Designing a minibinder against an N-acetyltransferase

The target is an N-acetyltransferase from Verrucomicrobiaceae: MMPPPSAAWKSSTSSTRWTSSPRHRKRILPEPPSAMARFRLEKAAASDKTALFAIHELLFKDQITKVWGWDGGWQRANFDEEWERVETLVIRDETGLAGYLQKERHPDHIYVLNLALLPGSQGNGIGGEVMGLLKEEARTLGKCLRLSVFHINERALAFYLRHGFHIRESTATGLKLVWPGP

The starting binder is: MSDIRVIDMTIKDEDGEEIEVTVTFRWDDDDWRYRVIDARDEDGEELSEALKQAIDEKHGEQMTIR

Structure prediction before any mutation:
Amino acid sequence: MMPPPSAAWKSSTSSTRWTSSPRHRKRILPEPPSAMARFRLEKAAASDKTALFAIHELLFKDQITKVWGWDGGWQRANFDEEWERVETLVIRDETGLAGYLQKERHPDHIYVLNLALLPGSQGNGIGGEVMGLLKEEARTLGKCLRLSVFHINERALAFYLRHGFHIRESTATGLKLVWPGP
Amino acid sequence: MSDIRVIDMTIKDEDGEEIEVTVTFRWDDDDWRYRVIDARDEDGEELSEALKQAIDEKHGEQMTIR
Repeated sequence: MMPPPSAAWKSSTSSTRWTSSPRHRKRILPEPPSAMARFRLEKAAASDKTALFAIHELLFKDQITKVWGWDGGWQRANFDEEWERVETLVIRDETGLAGYLQKERHPDHIYVLNLALLPGSQGNGIGGEVMGLLKEEARTLGKCLRLSVFHINERALAFYLRHGFHIRESTATGLKLVWPGP
Repeated sequence: MSDIRVIDMTIKDEDGEEIEVTVTFRWDDDDWRYRVIDARDEDGEELSEALKQAIDEKHGEQMTIR
């Protein structure tokens, strides 16, 4: 699973901060080409694990609590299993750790388990650039992208819809989204 | 990537006692969630169907949604 989250992006203070950050839309400048070339995706190292779990807690604990209640032991166990099983990439920008991406390749799709950005690294184009890389990977492999997002994660839903995802199904807890790929 | 996940967790049994269990989940591609296919306590005994269903309902979708 995983959707990132723009849940992630609005998880705790969404109403307070979003695309209107001061480093945001500069009407004077032409569209920046690949605007966020100042970030890196790197395979997560063992030394990153603790920090990434802290990001998971920061971004998703409130939403998980609202839907199921937060079970810290289970959350740790699930995260540890995901750590061993899925591709985990760290997102770094000029300030350091900005977030992380977890994804799984399946025969006909890539499941985007988590695209999580710290609040201070939201609203500056990093999410869109990472999504562009995911789409290119999917296109190269002839696959679509799939993810699931909480209903209450309005910022994430808006982000995925803007990036061409379609709602495949609505469930009691959330939405299944597909980017159809090639 | 594996269709199977194995997770150790603590749950409350039907009497309210905390027990340690090992749960095996399988990916359900129709519903984009994991389903419990086996669950055993520390003694290797299979959990009741009621407990397996409860684990399934609480955790299966939680593993795939953000």

All structures and outcomes here are computed predictions, and none has been measured experimentally.

What does valine in place of Thr64 do in the binder's helix? Predicted affinity is essentially unchanged, so the starting design remains the template, the best so far. Both residues rest against the target's Tyr111 and hydrogen-bond to it through the backbone, suggesting that the threonine hydroxyl is dispensable.

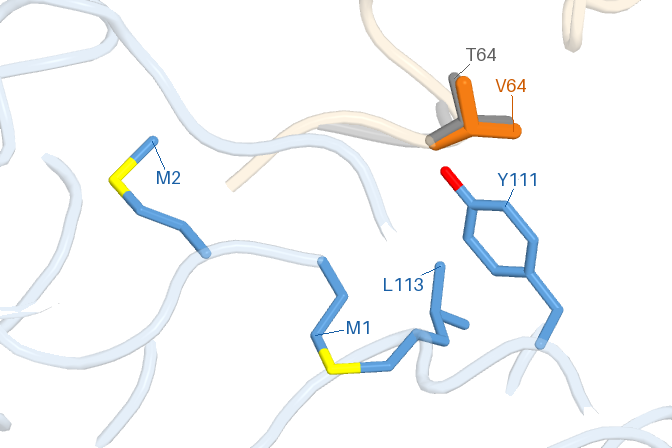
Valine (orange) in place of Thr64 (gray), with target residues, including Tyr111 and Leu113, in blue. Each close-up shows one of several predicted models, with close polar atoms joined by dashes; the description keeps to bonds found in a majority of the models.

What about lysine in place of Trp32 in the third strand, with glutamine for Met63 and proline for Thr64 in the helix? Predicted affinity falls sharply. No reliable pose emerges, so blame cannot be assigned. Losing tryptophan's broad contact around the target's Arg146 and Lys176 could hurt, as could proline's tendency to break helices.

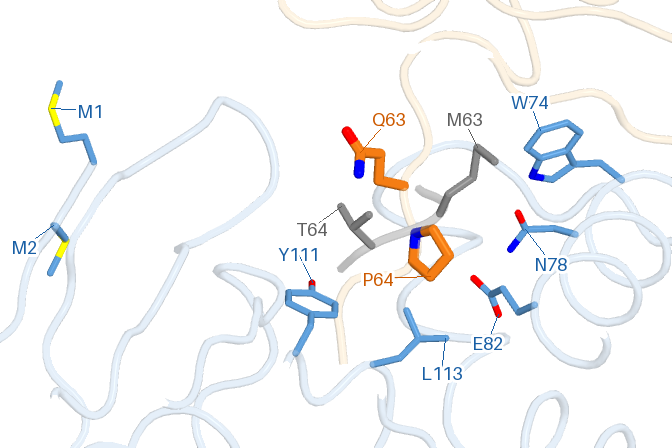
Proline for Thr64 and glutamine for Met63, with target Trp74, Tyr111 and Leu113.

How does the binder fare with tyrosine in place of Trp32, arginine for helical Gln62 and phenylalanine for Ile65 in its tail? This variant is far inferior by the score and cannot be placed with confidence. Gln62 and Ile65 both lay against the target's Trp68, where larger residues may fit poorly, but no mutation is isolated.

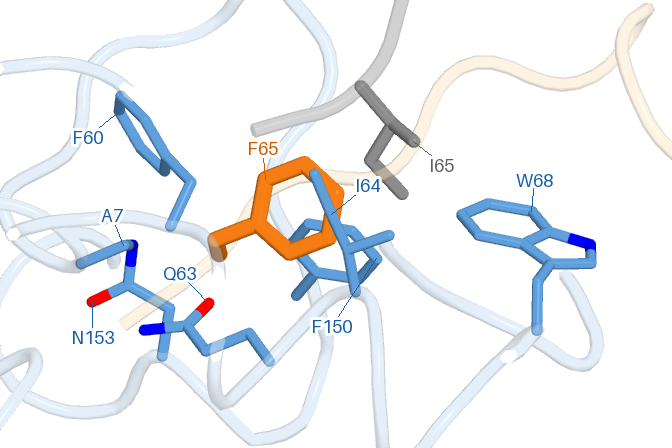
Phenylalanine for Ile65, laid onto the earlier pose, with target Phe60, Trp68 and Phe150.

What follows from leucine in place of Asp31, in a binder loop? Predicted affinity is lower. The backbone hydrogen bond to the target's Lys176 survives, so the contacts offer no explanation, though an acid may better suit that lysine.

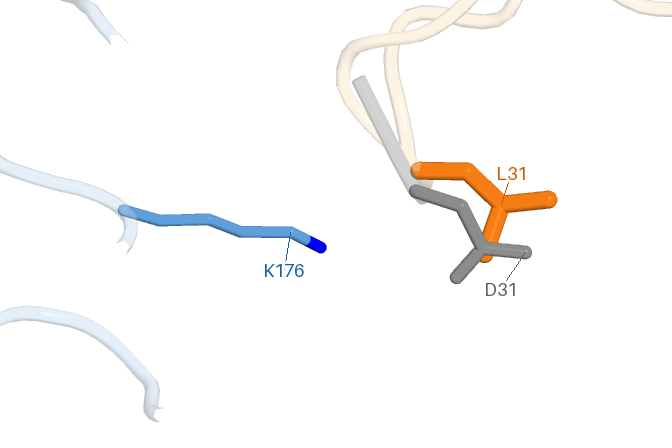
Leucine for Asp31, with target Lys176.

And glycine in place of His59, in the helix? The predicted effect is strongly negative, and the pose becomes uncertain. Histidine packed against and hydrogen-bonded to the target's Trp74. Glycine has no side chain to offer and may also loosen the helix.

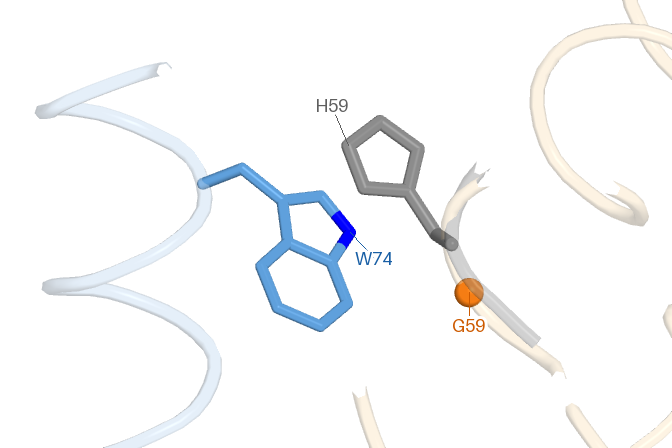
Glycine for His59, with target Trp74.

What comes of valine in place of Met9 and histidine for Thr10 in the first strand, plus leucine for terminal Arg66? The modelled interface deteriorates, and the binder shifts. Valine keeps contact with the target's Trp74, while histidine finds no steady partner. Arginine's salt bridge to target Glu82 and backbone bonds to Ser148 and Asn153 give way to leucine packing around Leu115 and Phe159, a plausible but unisolated cause.

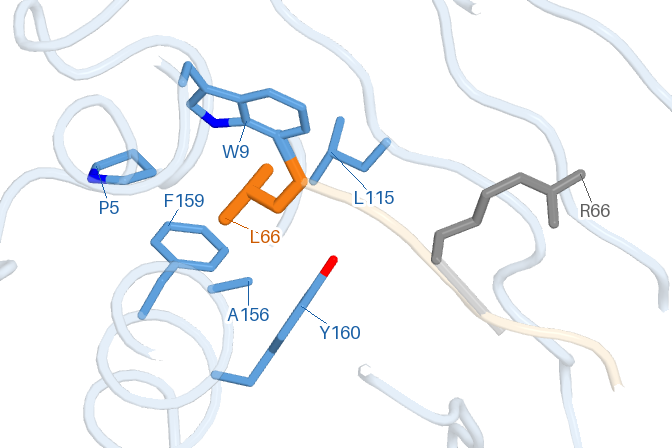
Leucine for Arg66, the old binder laid onto the new pose, with target Leu115, Phe159 and Tyr160.

How does glutamine in place of the tail's Ile65 compare? Predicted affinity falls. Glutamine still meets the target's Ser148, Val149 and Phe150 and adds a hydrogen bond to Thr173, but loses Trp68. This partly aromatic patch seems to prefer a nonpolar partner.

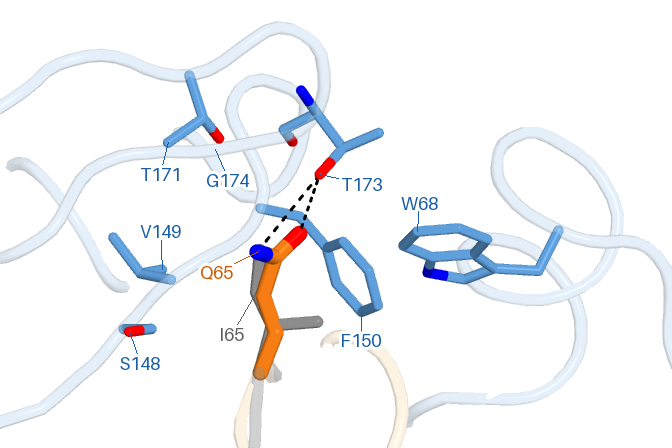
Glutamine for Ile65, with target Trp68, Phe150 and Thr173.

What does glutamine in place of Lys58 do in the helix? Predicted affinity rises, and this variant becomes the template. Lysine reached the target's Trp68 only through its own backbone. Glutamine lies against that tryptophan and hydrogen-bonds to its backbone, so the gain probably comes from engaging the side chain.

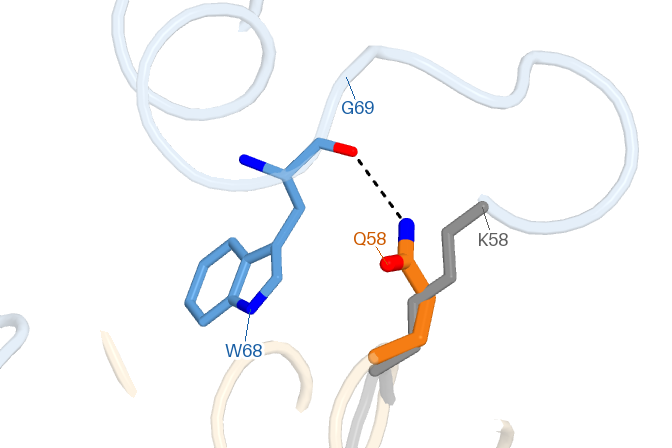
Glutamine for Lys58, with target Trp68 and Gly69.

What about glutamate in place of Ile65? The variant is inferior by the score. The binder shifts, and glutamate leaves isoleucine's patch for the target's His56, Phe60, Asn114 and Leu115, while binder Arg5 loses its salt bridge to target Glu82. A charge is presumably costly in the original site.

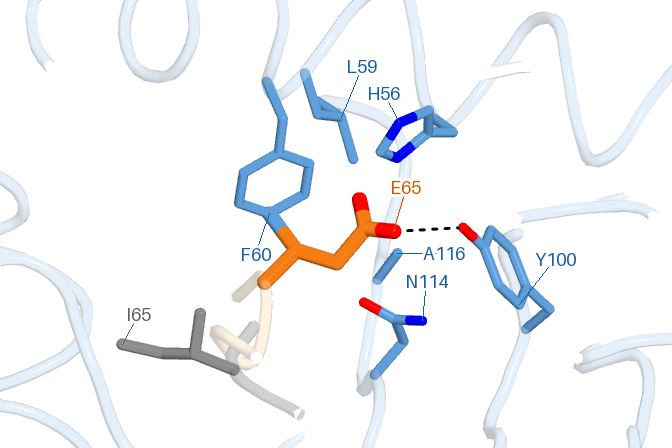
Glutamate for Ile65, the old binder laid onto the new pose, with target His56, Phe60 and Asn114.

What happens with glutamine in place of Arg5, in the first strand? Predicted affinity falls steeply. Arginine formed salt bridges with the target's Glu81 and Glu82 and a hydrogen bond with Asn78. Glutamine keeps only the packing against Glu81 and Arg85, suggesting that this acidic stretch of helix needs a positive partner.

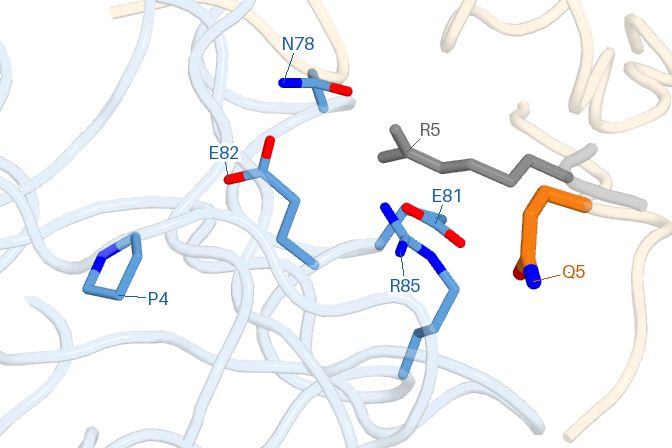
Glutamine for Arg5, with target Asn78, Glu81, Glu82 and Arg85.

And alanine in place of Thr64? The modelled interface improves, and the mutation joins the template. Alanine retains the backbone bond to the target's Tyr111 and restores packing that threonine made in the starting design. Valine also made both contacts, without benefit, so alanine's smaller size or greater liking for helices may be the reason.

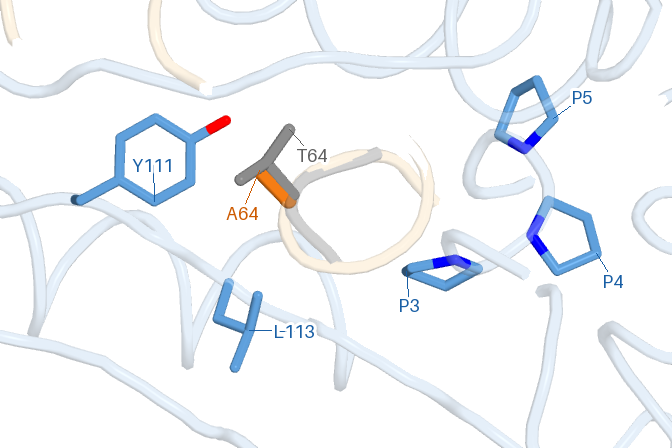
Alanine for Thr64, with target Tyr111 and Leu113.

How does glutamate in place of Ile65 behave on this template? Predicted affinity is again lower. This time glutamate stays in the patch, hydrogen-bonding to the target's Trp68, Thr173 and Gly174. Those bonds apparently fail to repay the cost of stripping water from a charge.

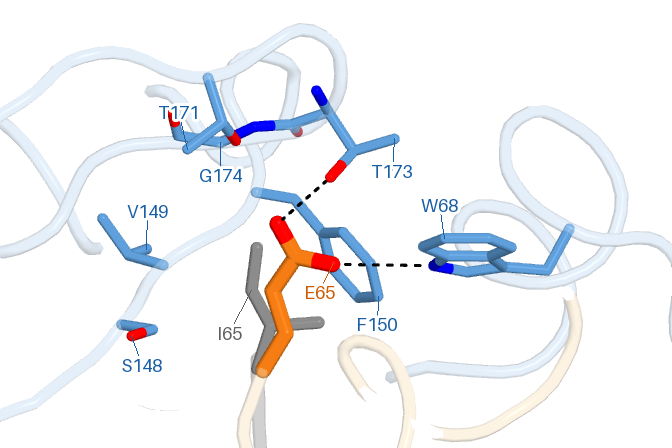
Glutamate for Ile65, with target Trp68, Phe150, Thr173 and Gly174.

What does glutamine in place of helical Glu61 bring? The predicted effect is strongly negative. Glutamine still touches the target's Trp68 and hydrogen-bonds to Thr173, trading packing on that threonine for a bond to Thr171. Such modest changes do not explain the loss, although the missing charge may matter.

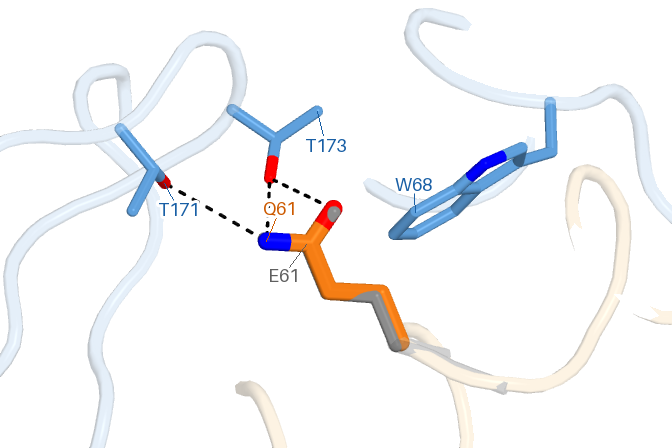
Glutamine for Glu61, with target Trp68, Thr171 and Thr173.

What of phenylalanine in place of Asp3 and leucine for Ile7 in the first strand, with tyrosine for His59 in the helix? Predicted affinity is higher, and all three enter the template. Phenylalanine reaches the target's His106, where aspartate had no steady contact. Leucine exchanges target Ala77 for Trp74, and tyrosine stays against Trp74 while moving its hydrogen bond to Asp71. Added packing on aromatic rings may help, but no single mutation can take the credit.

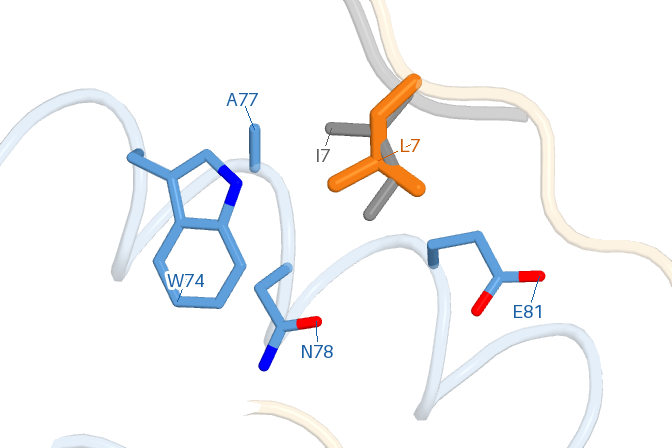
Leucine for Ile7, with target Trp74, Ala77, Asn78 and Glu81.

How does valine in place of Ile4, in the first strand, fare? Predicted affinity holds about level, and the template stays. Isoleucine only grazed the target's Arg85 and valine has no lasting contact, so this position probably contributes little to the interface.

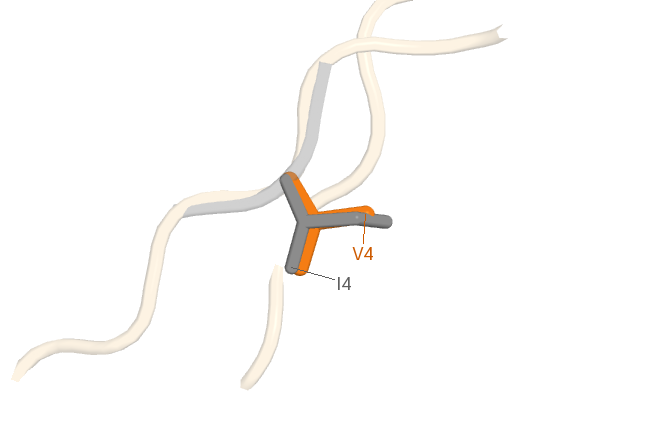
Valine for Ile4, with no target residue near enough to draw.

What results from glutamine in place of Tyr34 in the third strand, with lysine for Tyr59 and isoleucine for Ala64 in the helix? The modelled interface deteriorates greatly. Binder position 34 remains peripheral, and isoleucine keeps alanine's contacts. Lysine still touches the target's Trp74 but loses the bond to Asp71, and binder Arg5 loses its bridge to target Glu82. Either loss could contribute, and the mutations cannot be separated.

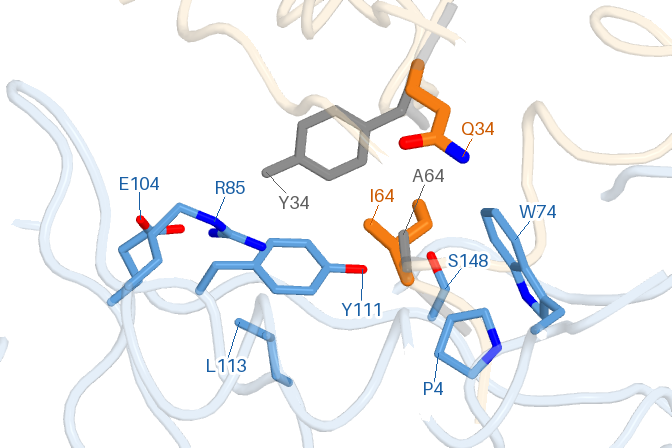
Isoleucine for Ala64 and glutamine for Tyr34, with target Trp74, Arg85, Glu104 and Tyr111.

What about asparagine in place of Phe3, tyrosine for Trp32 and phenylalanine for Ile65? Predicted affinity is much lower. Asparagine lets go of the target's His106. Tyrosine hydrogen-bonds to the backbone of target Leu177 but lacks tryptophan's packing on Leu177 and Val178, while phenylalanine keeps isoleucine's partners and adds Gly174. Lost packing or crowding may be responsible, though no mutation is tested alone.

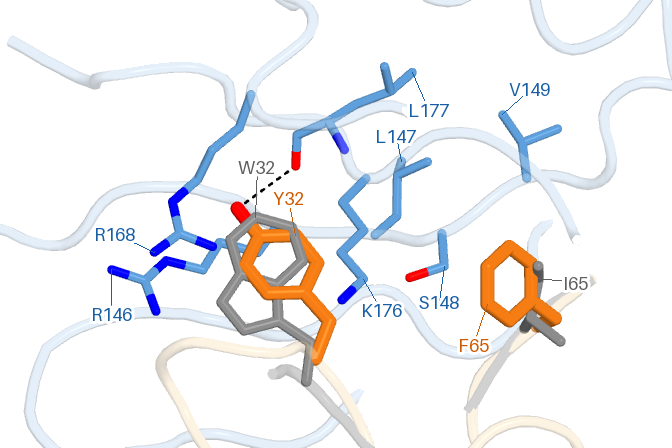
Tyrosine for Trp32 and phenylalanine for Ile65, with target Arg146, Ser148, Lys176 and Leu177.

The best design overall, far superior to the start by the score, carries Phe3, Leu7, Gln58, Tyr59 and Ala64: MSFIRVLDMTIKDEDGEEIEVTVTFRWDDDDWRYRVIDARDEDGEELSEALKQAIDEQYGEQMAIR

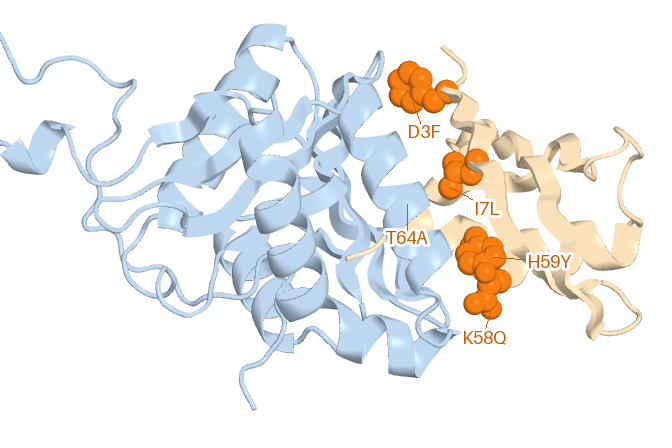
The final complex, target pale blue and binder pale orange, with mutated side chains as orange spheres.

What, then, does this target want? The predictions favor a positive arginine at binder position 5 facing the target's Glu81 and Glu82, glutamate at binder position 61 beside target Thr173, and nonpolar isoleucine at binder position 65 against target Trp68 and Phe150. In the binder's helix they also favor glutamine at 58, a hydrogen-bonding ring at 59 and a small alanine at 64, meeting the target's Trp68, Trp74 and Tyr111 respectively.

Support for the binder's broadly packed Trp32, salt-bridging Arg66 and nonpolar Phe3 and Leu7 is less direct, since they change only in combination. The predictions argue against neutralizing the binder's Arg5, Asp31 or Glu61, placing glycine at 59, or making 65 polar, even when new hydrogen bonds appear.